The target, a SnoaL-like domain-containing protein: MPAPTSPAELYRHSLRLLLDKDIPAWVALWAEDGLMEFPFAPDGWPRRLDGREGIAAYMRPYPDHIDLHDFPDLRIHQTIEPETIVVEMRGVGRMVETDAPFDMTYIAVVTVRDGRFTSYRDYWNPLAVQQSGTDFTGSNR

The starting design, an 85-residue minibinder: NLASPSAYAGLNPEQFKEYLKLVLKELKKGNLSALQAWNFSQQALRHLAMKEKDPEAKKLFFKYAAEVSEDIEEHIKEEKAKRKQ

Predicted structure:
């Protein structure tokens, strides 16, 4: 019932929905024409998802692949633009296929308008994929 | 290299289906994880579908991607079942 009143509050709510594996509710937080990007994604991985429907189609199977347990070390920075925040975060969990640990630290730049995500740039570290394929431990070897 | 844009750029739907078969083959051989196979299929789909103007061809791109997604999900279930043995 209560709508989040700030970009930071909406973002924290979105993380709880991901932990609950409630992808439909997470998708509902997006503007219809929202844009999700992965600027550092390596070849073979999507670098942009256009619109709420495109984001939904990509994220729907996410829990089949990654079982998120927690987001420790969450830090949210308000930018000079009131609608835009920068988030430093760590996602921890389990790779469903292999039971290997998932542990990734990254930065996101997120814009919220009218209580919905309109832009979300997820700067995840491609070295985690190149070194181990699906081992998202953040090892840099 | 199945990750390279040259592996899927400009494919028609039937060629895309063949690309997806190669992705599945590498998954089953253990050369790709399920997450990699999913992402490779999704990147190729989005690249091809975004450029496609024929609505029937576009439907086929999405259809074949959905079919491979089901195959990947089945692979994950099989791998989980192996861990219980």
């Amino acid at each position: 019932m209560p709508a989040p009143t700030s970009p930071a509050e909406l973002y924290r709510h979105s993380l709880r929905l991901l932990l609950d594996k409630d992808i439909p509710a997470w998708v509902a937080l997006w503007a219809e024409d929202g844009l999700m990007e992965f600027p550092f994604a390596p070849d073979g991985w999507p670098r942009r998802l256009d619109g709420r429907e495109g984001i939904a189609a990509y994220m729907r199977p996410y829990p089949d692949h990654i079982d998120l347990h927690d987001f420790p070390d969450l830090r949210i920075h308000q930018t000079i633009e009131p609608e835009t925040i920068v988030v430093e975060m760590r996602g921890v969990g389990r790779m469903v296929e292999t039971d290997a640990p998932f542990d990734m630290t990254y930065i996101a730049v997120v814009t919220v308008r009218d209580g919905r995500f309109t832009s979300y740039r997820d700067y995840w570290n491609p070295l985690a994929v190149q070194q181990s394929g699906t081992d998202f431990t953040g090892s840099n070897r | 290299n199945l990750a390279s844009p040259s592996a899927y750029a400009g494919l028609n739907p039937e060629q895309f289906k063949e690309y997806l078969k190669l992705v599945l083959k590498e998954l089953k051989k253990g050369n790709l994880s399920a997450l990699q196979a999913w992402n490779f299929s999704q990147q190729a789909l989005r690249h091809l579908a975004m450029k496609e103007k024929d609505p029937e061809a576009k439907k086929l791109f999405f259809k074949y991607a959905a079919e491979v997604s089901e195959d990947i999900e089945e692979h994950i279930k099989e791998e989980k079942a192996k861990r219980k043995q």

The binder lay against the target mainly through its second and third helices. On the target side, the site ran from a loop containing Gly44, Trp45 and Pro46, across a helical stretch bearing Tyr58, Asp64 and His65, to another loop around Glu97. All structures and effects here were computed, and nothing was measured in a lab. Each mutant was built on the best design so far, called the baseline.

After W38Y, the binder likely bound far more loosely. Its Trp38, on helix 2, had rested against the target's Tyr58, Pro61 and His65, and with tyrosine there the complex could not be modelled reliably. The smaller ring may have covered too little of that patch.

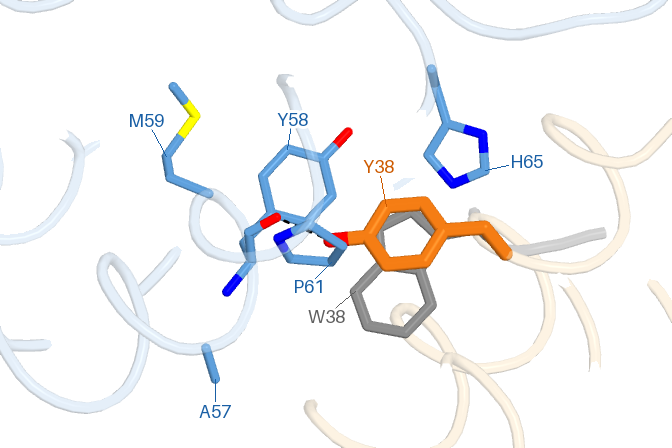
W38Y near target Tyr58, Pro61 and His65, with the old side chain gray, the new one orange and target residues blue. Only one of the repeated predictions is pictured each time, with dashes for its possible hydrogen bonds; some don't hold up in repeat predictions, and the text doesn't count them.

Compared with the baseline, the binder carrying Q43F showed a large loss of predicted affinity. Gln43, also on helix 2, had lain along the target's Gly44, Trp45 and Pro46. The mutant had no dependable placement, perhaps because a rigid phenyl ring could not fit against that loop.

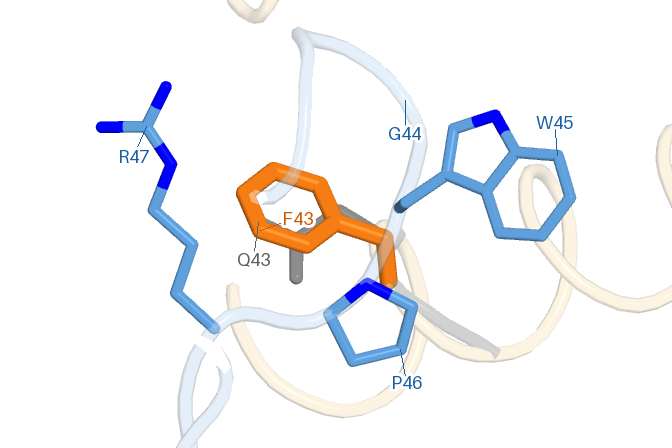
Q43F overlaid on the baseline pose, beside target Gly44, Trp45 and Pro46.

Introducing W38M into the binder sharply decreased its predicted affinity. Methionine is hydrophobic but lacks a flat face to offer the target's Tyr58, Pro61 and His65, and no convincing complex emerged. Together with the tyrosine mutant, this suggested that the patch needed tryptophan's broad double ring.

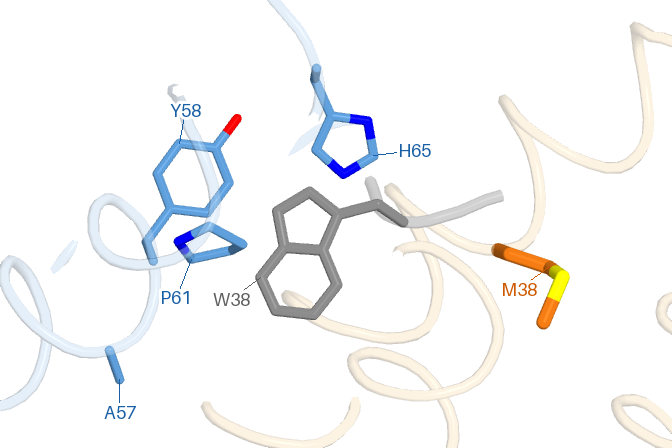
W38M overlaid on the baseline pose, beside target Tyr58, Pro61 and His65.

After I76Y, binding was expected to be much weaker. Ile76 on the binder's third helix had touched the target's His65. The longer tyrosine may have crowded this spot, though the mutant's position was too uncertain to tell.

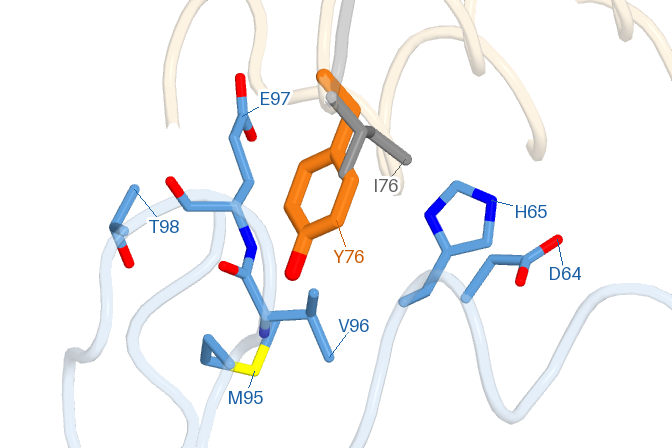
I76Y overlaid on the baseline pose, near target His65 and Glu97.

Relative to the baseline, the Q43G mutant showed essentially no change in predicted affinity. Glycine only grazed the target's Gly44, Trp45 and Pro46, while the binder's Phe40 lost its backbone hydrogen bond to that loop. New contacts from binder Phe40 to target Trp45 and binder Gln42 to target Pro46 may have compensated. The starting design remained the baseline.

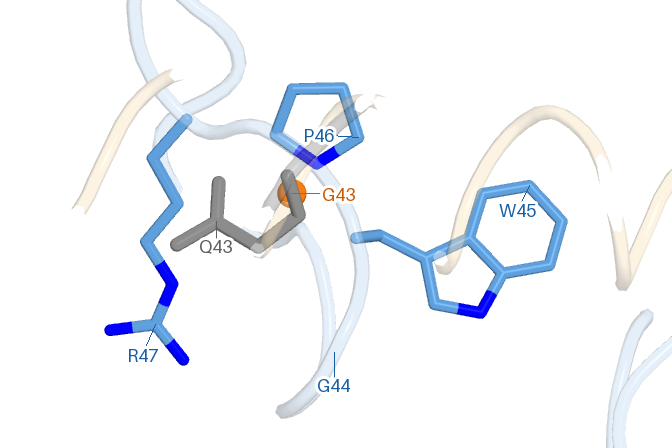
Q43G beside target Gly44, Trp45 and Pro46.

Introducing A3L increased the binder's predicted affinity, and the edit was carried forward. Ala3, in the binder's opening loop, had touched target Asp43 and shared a backbone hydrogen bond with Gly44, whereas leucine merely brushed target Gly44 and Thr137. Those local changes did not explain the gain. It may have come from shifts along helix 2, where Trp38 now reached target Tyr62 and Phe40 met target Trp45.

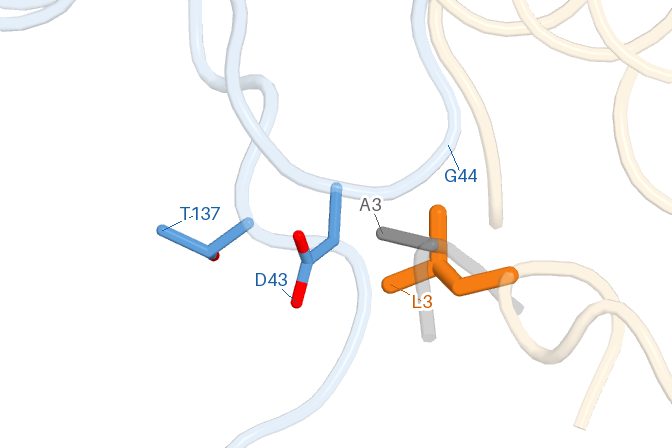
A3L with target Asp43, Gly44 and Thr137.

After F62Y, the binder likely bound as before. Phe62 on helix 3 had leaned on the target's Ala57, and tyrosine kept that contact while also reaching Glu53. The added hydroxyl seemed to be tolerated without offering an advantage, and phenylalanine stayed.

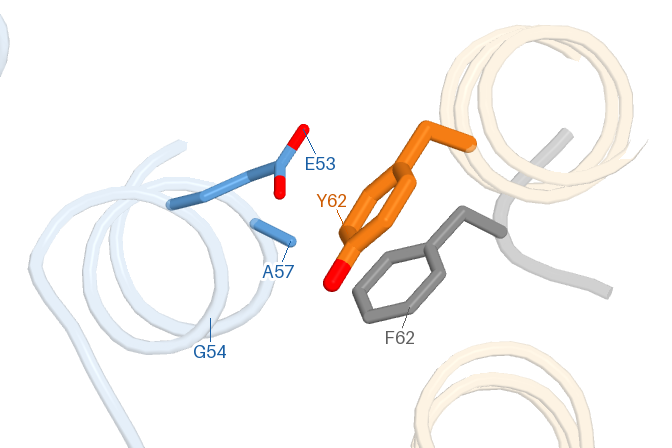
F62Y with target Glu53, Gly54 and Ala57.

Against the baseline, the binder carrying E73K showed a gain in predicted affinity. Glu73 on helix 3 had placed a negative charge beside the target's equally negative Asp64. Lysine preserved the contact and formed a salt bridge, so turning repulsion into attraction probably accounted for the gain. The baseline became A3L+E73K.

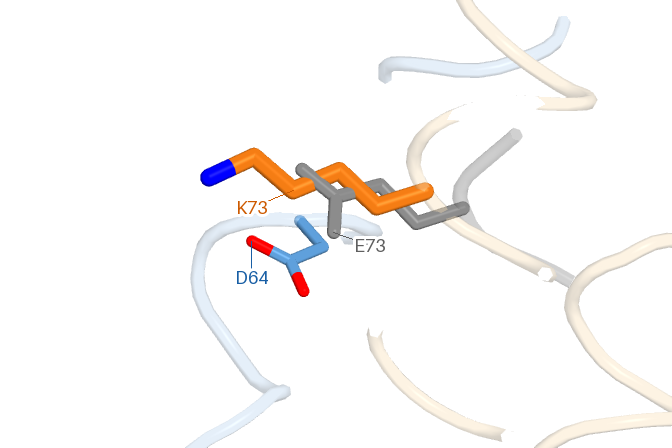
E73K beside target Asp64.

Introducing N39F greatly decreased the computed affinity. Asn39 on helix 2 had sat against the target's Trp45 and Tyr58, hydrogen bonding to the latter. Phenylalanine touched target Trp45 and Phe136 but lost Tyr58 altogether, and the binder's Trp38 also lost its hydrogen bond to that tyrosine's backbone. Extra hydrophobic surface apparently could not replace these links.

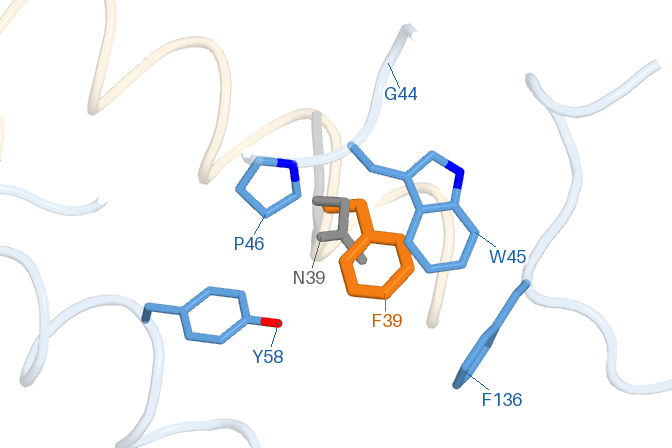
N39F among target Trp45, Tyr58 and Phe136.

After N39I, the binder likely held the target more loosely. Isoleucine maintained contact with both Trp45 and Tyr58 of the target, which may be why it cost less than phenylalanine. Its side chain cannot hydrogen bond, however, pointing to that missing bond as the cause of the loss.

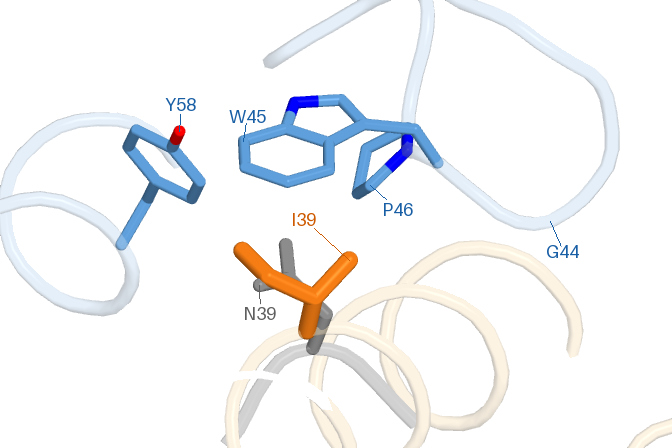
N39I among target Trp45, Pro46 and Tyr58.

Compared with the baseline, the A34Y mutant showed a steep drop in predicted affinity. Ala34 on helix 2 had nestled against the target's Glu97, hydrogen bonding to it through the binder's backbone. Such a close approach probably left little room for a ring, and the mutant could not be placed with confidence.

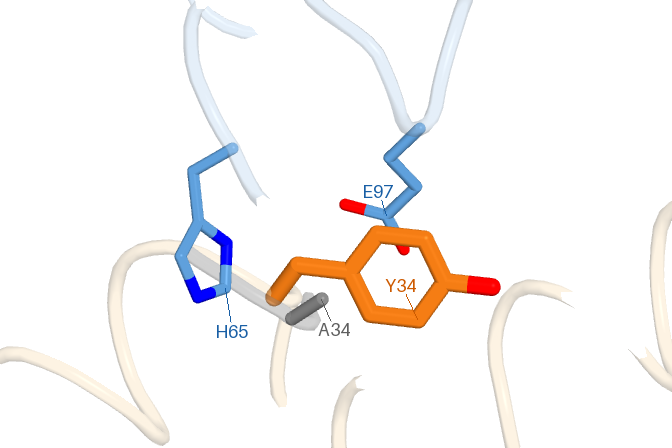
A34Y overlaid on the baseline pose, near target His65 and Glu97.

Introducing N39H left the predicted affinity about unchanged. Like asparagine, histidine touched the target's Trp45 and hydrogen bonded to Tyr58, and it also reached Phe136. This supported the idea that a ring was acceptable at binder position 39 if the polar link survived. The baseline kept Asn39.

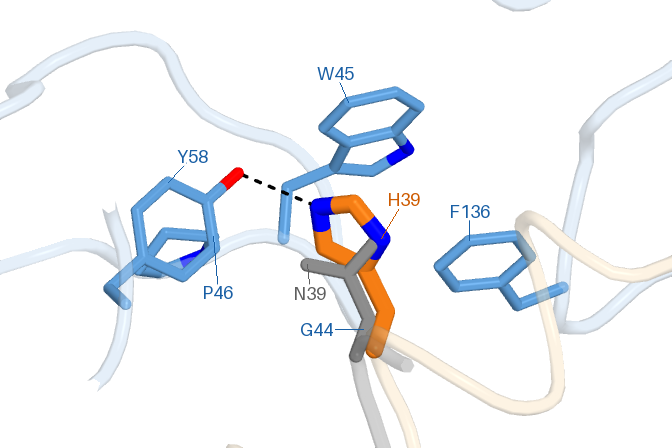
N39H among target Trp45, Tyr58 and Phe136.

After S33Y, the binder was predicted to bind much more weakly. Ser33, in the loop just before helix 2, had only skimmed the target's Glu97, so its contacts did not explain why the mutant had no reliable bound arrangement. Tyrosine may have disturbed the loop or the close fit of neighbouring Ala34.

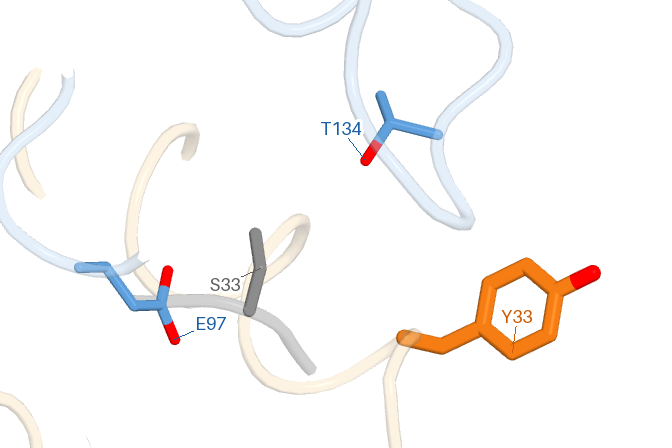
S33Y overlaid on the baseline pose, near target Glu97 and Thr134.

Next to the baseline, the binder carrying A34I showed a large loss of computed affinity. Where alanine had fitted against the target's Glu97, isoleucine left the binding geometry uncertain. Both a branched and an aromatic side chain had now fared badly here, suggesting a limit on size.

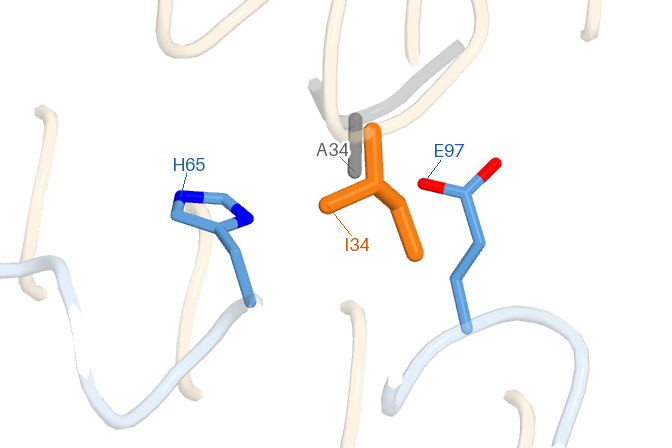
A34I near target His65 and Glu97.

Introducing R46Q raised the binder's predicted affinity, and the edit joined the baseline. Arg46 on helix 2 had lain against the target's Pro46 and Leu49. Glutamine kept the Leu49 contact and hydrogen bonded to the backbone of target Gly54, as arginine had in the starting design. The shorter, neutral side chain may also have helped the helix settle, since binder Asn39 and Gln43 gained contacts with the target's Trp45 loop.

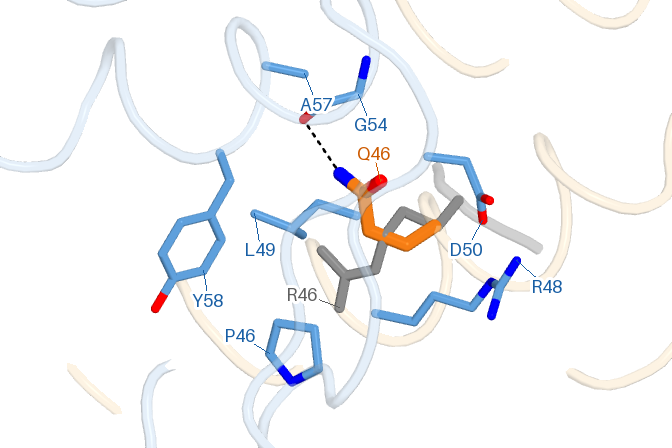
R46Q with target Pro46, Leu49 and Gly54.

After L35T, the binder likely bound about as tightly as before. Leu35 on helix 2 had touched the target's Trp45 and Met95, while threonine met Phe136 instead. The binder's Trp38 also regained its hydrogen bond to the backbone of target Tyr58, possibly balancing the lost hydrophobic contact. The edit was not kept.

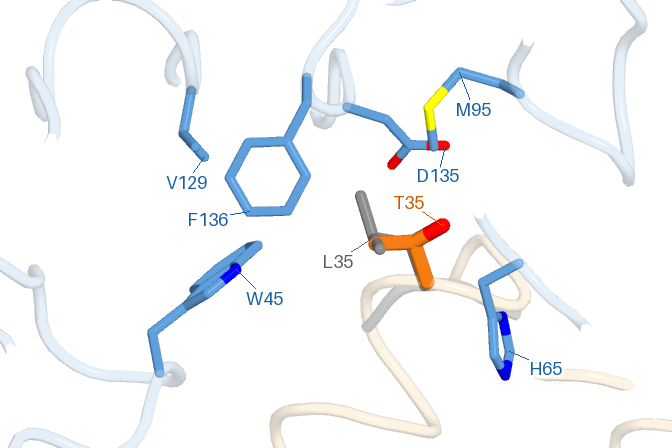
L35T with target Trp45, Met95 and Phe136.

The best design overall was A3L+E73K+R46Q, predicted to bind far better than the start through a confidently modelled interface.

Its sequence: NLLSPSAYAGLNPEQFKEYLKLVLKELKKGNLSALQAWNFSQQALQHLAMKEKDPEAKKLFFKYAAEVSEDIKEHIKEEKAKRKQ

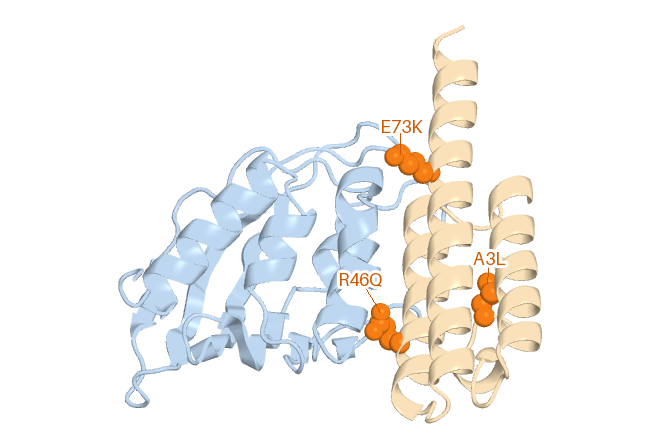
The final complex, with the target pale blue, the binder pale orange and the side chains changed by A3L+E73K+R46Q as orange spheres.

For this target, the predictions favored an interface built around the binder's second helix. They preferred tryptophan at position 38, spread over target Tyr58, Pro61, Tyr62 and His65, and asparagine or histidine at 39 to hydrogen bond with Tyr58. A small alanine at 34 suited the approach to target Glu97, and glutamine at 46 suited the backbone of target Gly54. On helix 3, they favored a positive charge at 73, opposite target Asp64. Leucine at binder position 3 also helped, for less clear reasons.

The binder tolerated threonine at 35, glycine at 43 and tyrosine at 62. The predictions argued against shrinking its Trp38, making position 39 nonpolar, leaving an acidic residue at 73, or adding bulk at 33, 34, 43 and 76.